# Side-chain changes in a minibinder against a MerR family regulator

The target was a MerR family transcriptional regulator from Sulfuriferula.

Target sequence: MTITAIIIDDCRLNLADLAHSCGVSQEWIIERVQAGLLCAPATDLSRNCFTSAELTRTRRLRNVERSFDANPELAALVVDMMEEIQRLKSGFNRINDDLIDL

Starting binder: MSRKELKKELKKRFERYKKRVREKAKEQSGASEEKVNEFLEELEREFNGFIEEIDRAEEEEEEE

Predicted complex (target, then binder):
């Protein structure tokens, strides 16, 4: 109840839902949260607390691990690269728009 | 930050990430260096596509 009122977004998954959506076990997710490789949006993961952002990162991590038998830490570093590139692309689009408007 | 400086910074960060990934892969027995290189090549293709977007923006400025 309080968590629902505090964490307001349009896509909230509990741990079981996240695991199902990503095709992984709940233990797979827990291990990566405990290792700091996936964000824990709340202390109680059994509640509906995972957002679309966490879903996207979880799928990326799964895909990278699957693609070359990487351990989770190596796969997370690759995902960090992908996410950093995306953040920089978003920042560039705003800079480019400002230059054009000048 | 100019587009030229942005490209330089992006390339620097990308090379740093590649180095870190290769070093981490050496620490992980069982990880194939060939598979690591394959992933880095795929990511580099995505990165180069982004650099081309920056180049396209520069081309647009030249048309004025």
């Amino acid at each position: 109840m309080t968590i629902t009122a505090i964490i307001i977004d349009d896509c909230r998954l509990n741990l079981a839902d996240l695991a199902h959506s990503c095709g992984v076990s709940q233990e797979w997710i827990i291990e990566r949260v405990q290792a700091g490789l996936l964000c824990a949006p709340a202390t109680d993961l059994s509640r509906n607390c995972f957002t679309s952002a966490e879903l996207t990162r979880t799928r990326r991590l799964r895909n990278v691990e699957r693609s070359f038998d990487a351990n989770p830490e190596l796969a997370a570093l690759v995902v960090d690269m992908m996410e950093e590139i995306q953040r920089l692309k978003s920042g560039f689009n705003r800079i480019n728009d400002d230059l054009i408007d000048l | 930050m100019s587009r030229k400086e942005l490209k330089k910074e992006l390339k620097k960060r990308f090379e740093r990430y590649k180095k870190r990934v290769r070093e981490k892969a050496k620490e992980q027995s069982g990880a194939s260096e060939e598979k690591v290189n394959e992933f880095l090549e795929e990511l580099e293709r995505e990165f180069n596509g982004f650099i081309e977007e920056i180049d396209r923006a520069e081309e647009e400025e030249e048309e004025e």

All structures and outcomes described here were computed from a structural model and remain unverified by experiment.

## 1. M1P

The binder's N-terminal Met1, which had no stable target contact, became proline. Predicted binding was essentially unchanged, and the starting design remained the parent. Pro1 only grazed target Ile95, probably too lightly to matter.

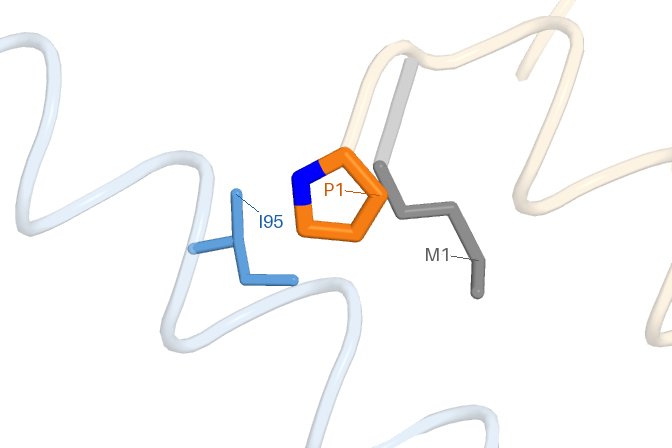
M1P beside target Ile95, with the old side chain in gray, the new one in orange and the target in blue. These views use one predicted model apiece and draw its polar contacts as dashes; a bond that most other predictions lack is treated as absent in the text.

## 2. L6I, V21I and A31I

In the binder's first helix, Leu6 rested on target Phe92, and Val21 on target Leu77 and Val78, while Ala31 in the loop brushed target Leu74. All three became isoleucine. The candidate was predicted to bind far better and became the parent.

Ile21 additionally reached target Met81, and Ile31 settled against target Phe68. Binder Ile6 and Arg3 left target Phe92, and binder Lys35 lost its salt bridge to target Asp69. The added nonpolar packing plausibly outweighed these losses, though no single change could be credited.

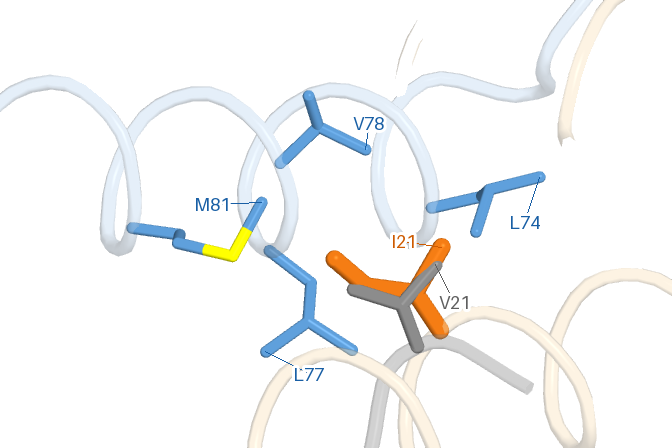
V21I with target Leu74, Leu77, Val78 and Met81.

## 3. G30S

Serine replaced Gly30, a binder loop residue with no lasting target contact. The change was predicted to be harmful and was discarded. Ser30 also stayed clear of the target, although binder Arg3 returned to target Phe92. The loop may need a backbone conformation that glycine adopts more easily.

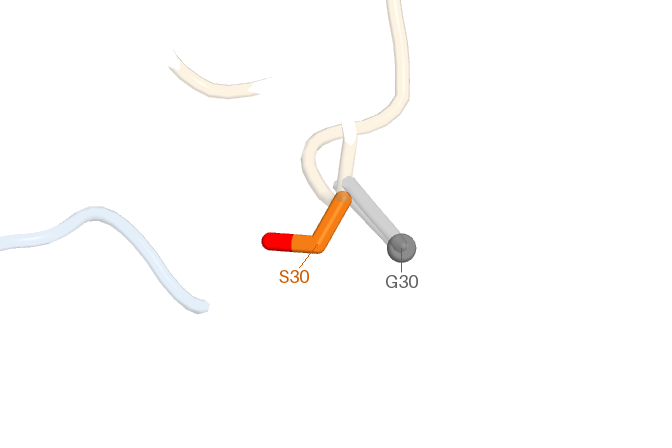
G30S, with no target residue near enough to be drawn.

## 4. F39Y and F47Y

Two phenylalanines in the binder's second helix became tyrosine. Phe39 had lain against target Val64, Phe68, Val78 and Met82, and Phe47 against target Ile85. The pair was predicted to be harmless but offered no gain, so the parent stood.

Tyr39 exchanged target Met82 for Ser67, Tyr47 lost its contact, and binder Arg3 met target Phe92. Retaining both aromatic rings may have kept the overall packing similar.

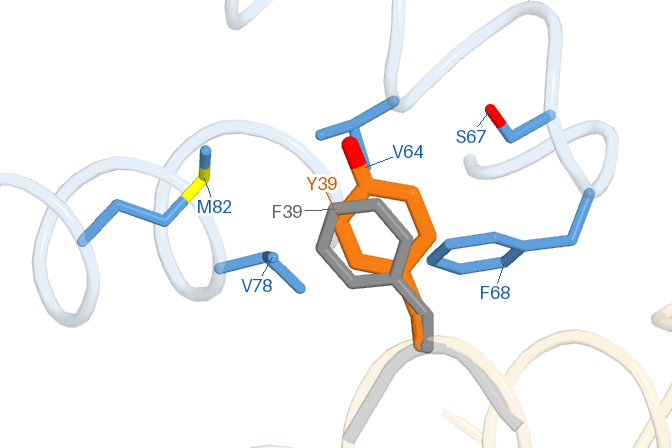
F39Y with target Val64, Ser67, Phe68, Val78 and Met82.

## 5. F39L and F50L

Leucine replaced both binder Phe39, on the patch around target Phe68 and Val78, and binder Phe50, which touched target Leu88, Lys89 and Phe92. Predicted binding improved, and both changes were carried forward.

Leu39 retained target Phe68 and Val78, and Leu50 retained target Leu88 and Lys89. Binder Tyr17 gained a hydrogen bond to the backbone of target Leu77, while binder Lys24 and Glu38 reached target Leu77 and Phe68, respectively. First-helix contacts with target Glu84, Ile85 and Leu88 disappeared. The smaller side chains may together have let the helices seat more favorably.

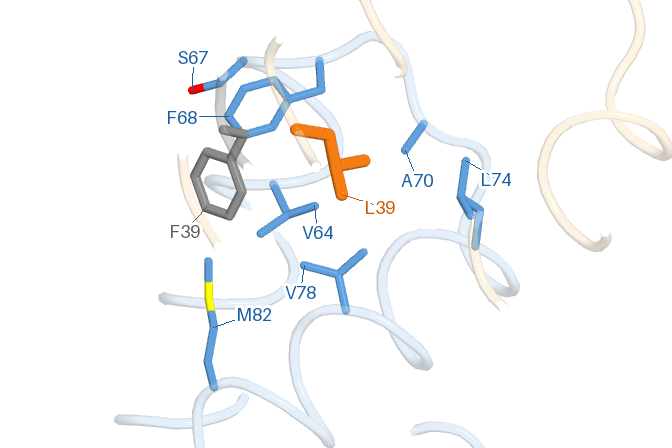
F39L amid target residues including Val64, Phe68, Val78 and Met82.

## 6. K24Y and E61Y

Binder Lys24 lay across target Leu74 and Leu77, while Glu61, near the binder's C-terminus, skimmed target Asn96. With tyrosine at both positions, the candidate ranked far lower and was dropped.

Tyr24 kept both leucine contacts and hydrogen-bonded to target Glu73, whereas Tyr61 found no partner. However, binder Tyr17 lost target Leu77, and binder Ala25 lost target Leu74. The ring at position 24 may have displaced its neighbors, although its effect was not isolated.

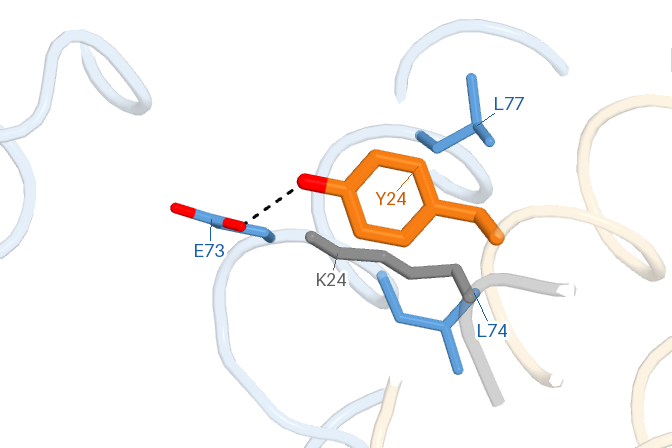
K24Y with target Glu73, Leu74 and Leu77.

## 7. Q28N, K35E and E38Y

Gln28 in the binder's loop hydrogen-bonded to the target backbone at Asp69 and Asn71, and binder Lys35 and Glu38 leaned on target Phe68. They became asparagine, glutamate and tyrosine, respectively. Predicted binding was greatly reduced, and the parent was kept.

Asn28 held only target Asn71. Tyr38 stayed on target Phe68, but Glu35 scarcely reached it, and the first helix loosened around target Leu74 and Leu77. The shorter amide probably could not span the target loop, and Glu35 may have been repelled by target Asp69.

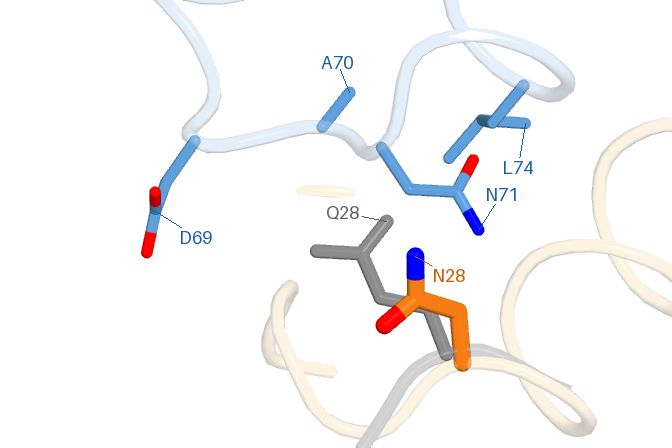
Q28N with target Asp69, Ala70, Asn71 and Leu74.

## 8. E38N

Binder Glu38, lying against target Phe68, was changed on its own to asparagine. This was expected to hurt and was not retained. Asn38 still touched the ring, but binder Tyr17 lost its hydrogen bond. The local contacts did not explain the result, though asparagine's low helix propensity may have contributed.

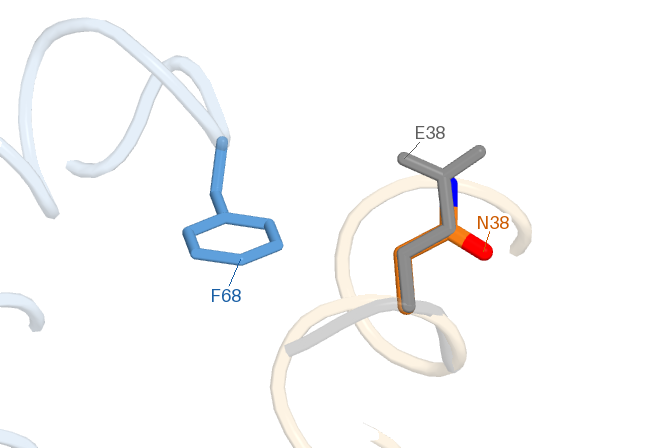
E38N beside target Phe68.

## 9. R20I, K24N and K35Y

Binder Arg20 touched target Leu77, Lys24 covered target Leu74 and Leu77, and Lys35 met target Phe68. They became isoleucine, asparagine and tyrosine, respectively. The candidate was predicted to bind far worse and was set aside.

It could not be placed reliably on the target, so its contacts were unknown. Losing three long, positively charged side chains near the target's acidic residues may have cost both packing and attraction.

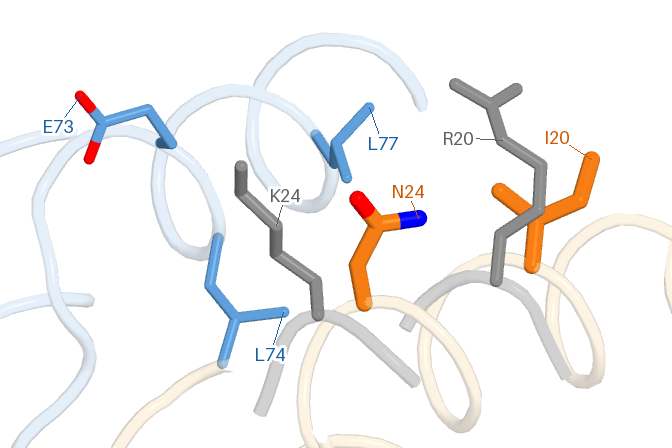
K24N and R20I with target Glu73, Leu74 and Leu77.

## 10. K24I, Q28N and L50W

Isoleucine replaced binder Lys24 on target Leu74 and Leu77, asparagine replaced Gln28 at the target loop, and tryptophan replaced Leu50 on target Leu88 and Lys89. The combination was predicted to be very harmful, and the parent stayed.

Again, no trustworthy binding arrangement emerged. Changes at positions 24 and 28 had appeared in earlier setbacks, but the bulk of tryptophan could also have been responsible.

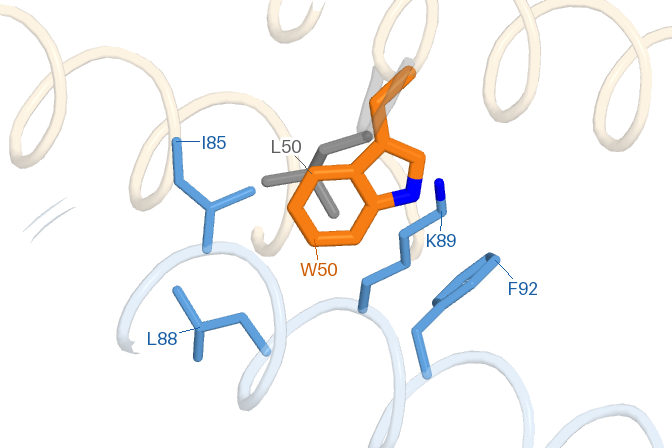
L50W with target Ile85, Leu88, Lys89 and Phe92.

## 11. F47L

Binder Phe47, which only brushed target Ile85 in this parent, became leucine. Predicted binding fell sharply, and the change was rejected.

Leu47 made no stable target contact. Binder Tyr17 shifted from target Leu77 to Asp80, and binder Glu38 left target Phe68, while contacts with target Glu84 and Leu88 returned. Since tyrosine had been tolerated here in candidate 4, an aromatic ring may brace the binder's own helices.

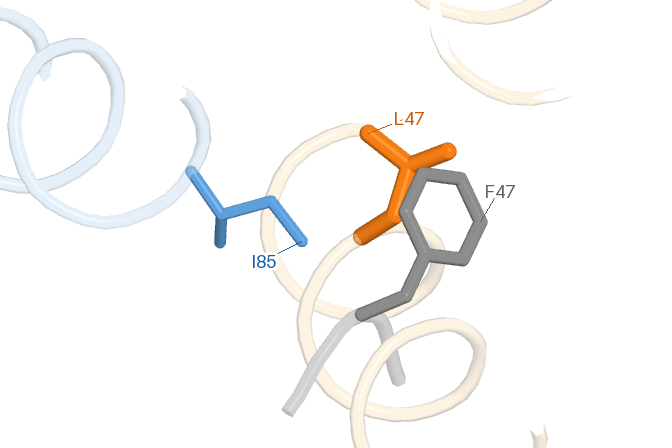
F47L beside target Ile85.

## 12. R3L

Arg3, at the start of the binder's first helix, had no persistent target contact in the parent. Its replacement by leucine was predicted to be helpful, and the candidate became the parent.

Leu3 did not engage the target either, but binder Phe47 now rested on target Ile85. The benefit was presumably indirect, and the contacts did not reveal its origin.

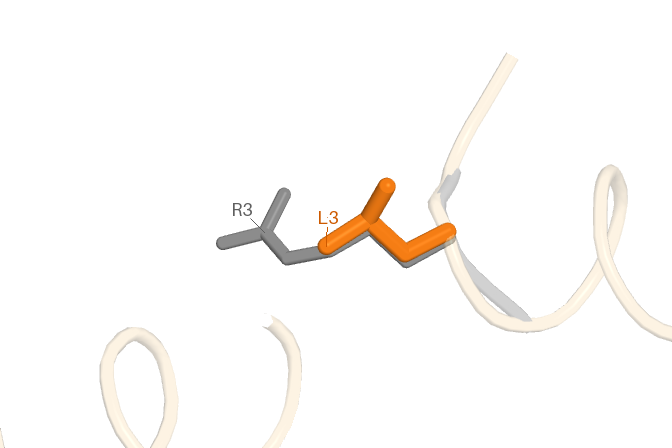
R3L, with the old binder laid onto the new pose and no target residue close enough to be drawn.

## 13. L43T, L50N and E53D

Along the binder's second helix, Leu43 touched target Met81 and Met82, Leu50 touched target Leu88 and Lys89, and Glu53 grazed target Lys89 and Phe92. With threonine, asparagine and aspartate in their places, the candidate ranked lower and was not kept.

Asn50 hydrogen-bonded to target Lys89, and Asp53 formed a salt bridge with it. Yet Thr43 lost target Met82, and binder Glu46 and Phe47 left target Ile85. The new polar bonds apparently did not compensate for removing two leucines from a largely nonpolar surface.

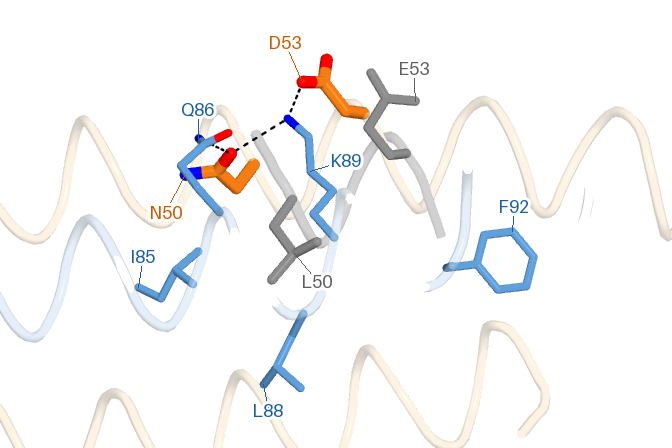
L50N and E53D with target Ile85, Gln86, Leu88, Lys89 and Phe92.

## 14. Y17L

Binder Tyr17 lay on target Leu77 and Met81 and hydrogen-bonded to the Leu77 backbone. With leucine there, the candidate was predicted to bind worse, so tyrosine stayed.

Leu17 kept only target Met81, and binder Arg20 also lost target Leu77. Leucine has neither the reach nor the hydroxyl of tyrosine, which likely explained the decline.

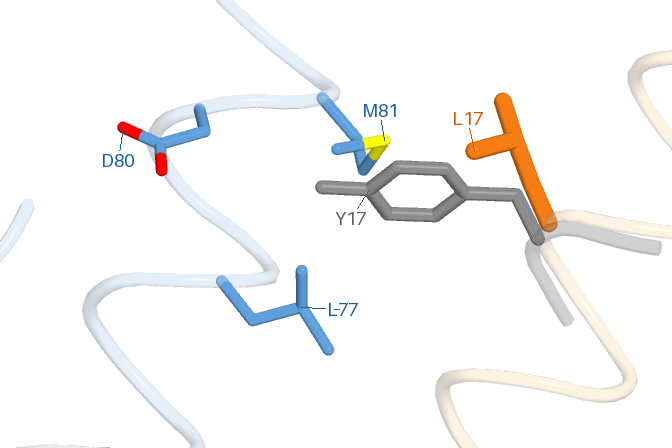
Y17L with target Leu77, Asp80 and Met81.

## 15. I6V, I21V and E53D

Valine replaced binder Ile6, which stood clear of the target, and Ile21, which sat on target Leu77 and Val78. Aspartate replaced Glu53 at the edge of target Lys89 and Phe92. Predicted binding was about the same, and the parent was retained.

Val21 touched target Val78 and Met81, and Asp53 paired with target Lys89. Binder Arg13 regained its salt bridge to target Glu84, while binder Tyr17 lost target Leu77. Gains and losses may have canceled.

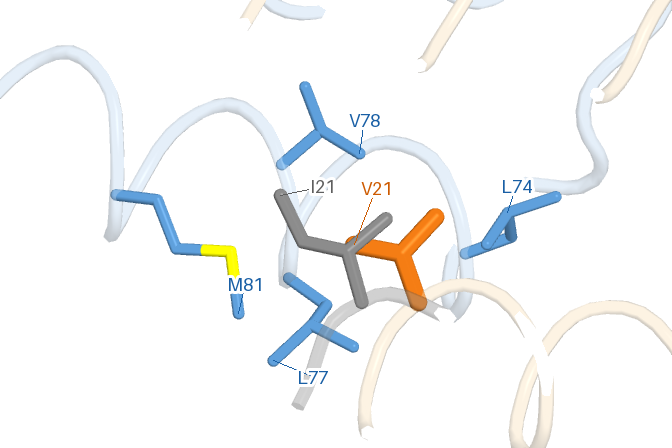
I21V with target Leu74, Leu77, Val78 and Met81.

## 16. I31R and E42L

Binder Ile31, in light contact with target Phe68, Asp69, Ala70 and Leu74, became arginine, and binder Glu42, on target Phe68, became leucine. The pair was expected to hurt badly and was discarded.

Arg31 merely grazed target Asp69, forming no salt bridge, while Leu42 stayed on target Phe68. A charge may fit poorly at position 31, although the two changes were not separated.

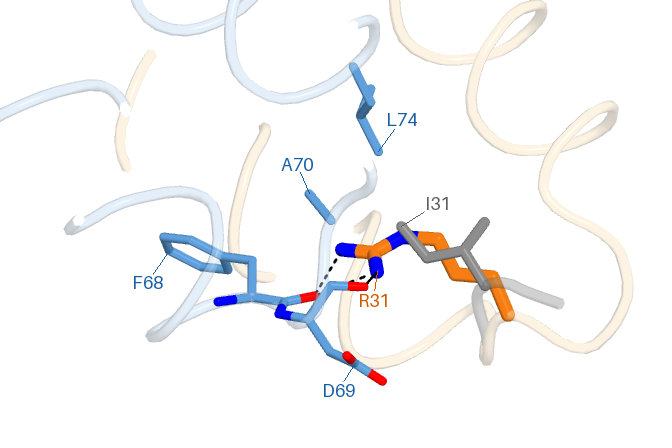
I31R with target Phe68, Asp69, Ala70 and Leu74.

## The final design and what the target favors

The best design was candidate 12, which carried R3L, L6I, V21I, A31I, F39L and F50L. It ranked far higher than the start, and its interface was predicted with confidence.

Final binder: MSLKEIKKELKKRFERYKKRIREKAKEQSGISEEKVNELLEELEREFNGLIEEIDRAEEEEEEE

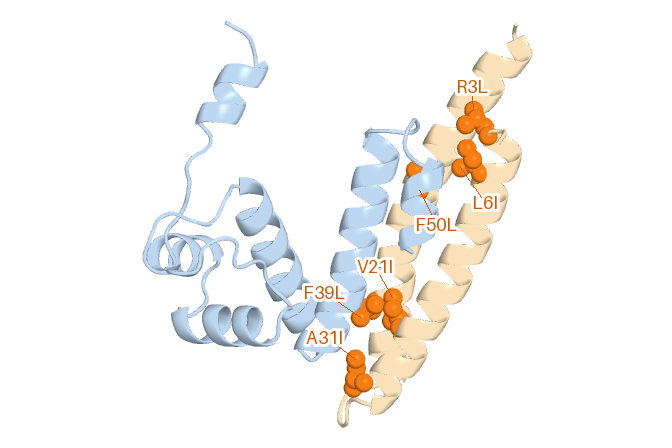
The final complex, with the target in pale blue, the binder in pale orange and side chains that differ from the start as orange spheres.

The predictions favored medium-sized aliphatic side chains at binder positions 21, 39, 43 and 50, covering target Phe68, Leu77, Val78, Met81, Met82 and Leu88, with isoleucine at loop position 31. Around these, they favored long side chains: binder Tyr17, Arg20 and Lys24 over target Leu77, and binder Lys35, Glu38 and Glu42 around target Phe68. Binder Gln28 supplied the reach to bond with the backbone of the target loop. Many of these preferences rested on combined changes, whereas single changes supported Leu3, Tyr17, Gly30, Glu38 and Phe47 in the binder.

The predictions argued against shortening binder Gln28, replacing Lys24 or Gly30, removing the ring at position 47, or trading nonpolar packing for polar bonds. Even residues that hardly met the target could matter, probably by shaping the binder itself.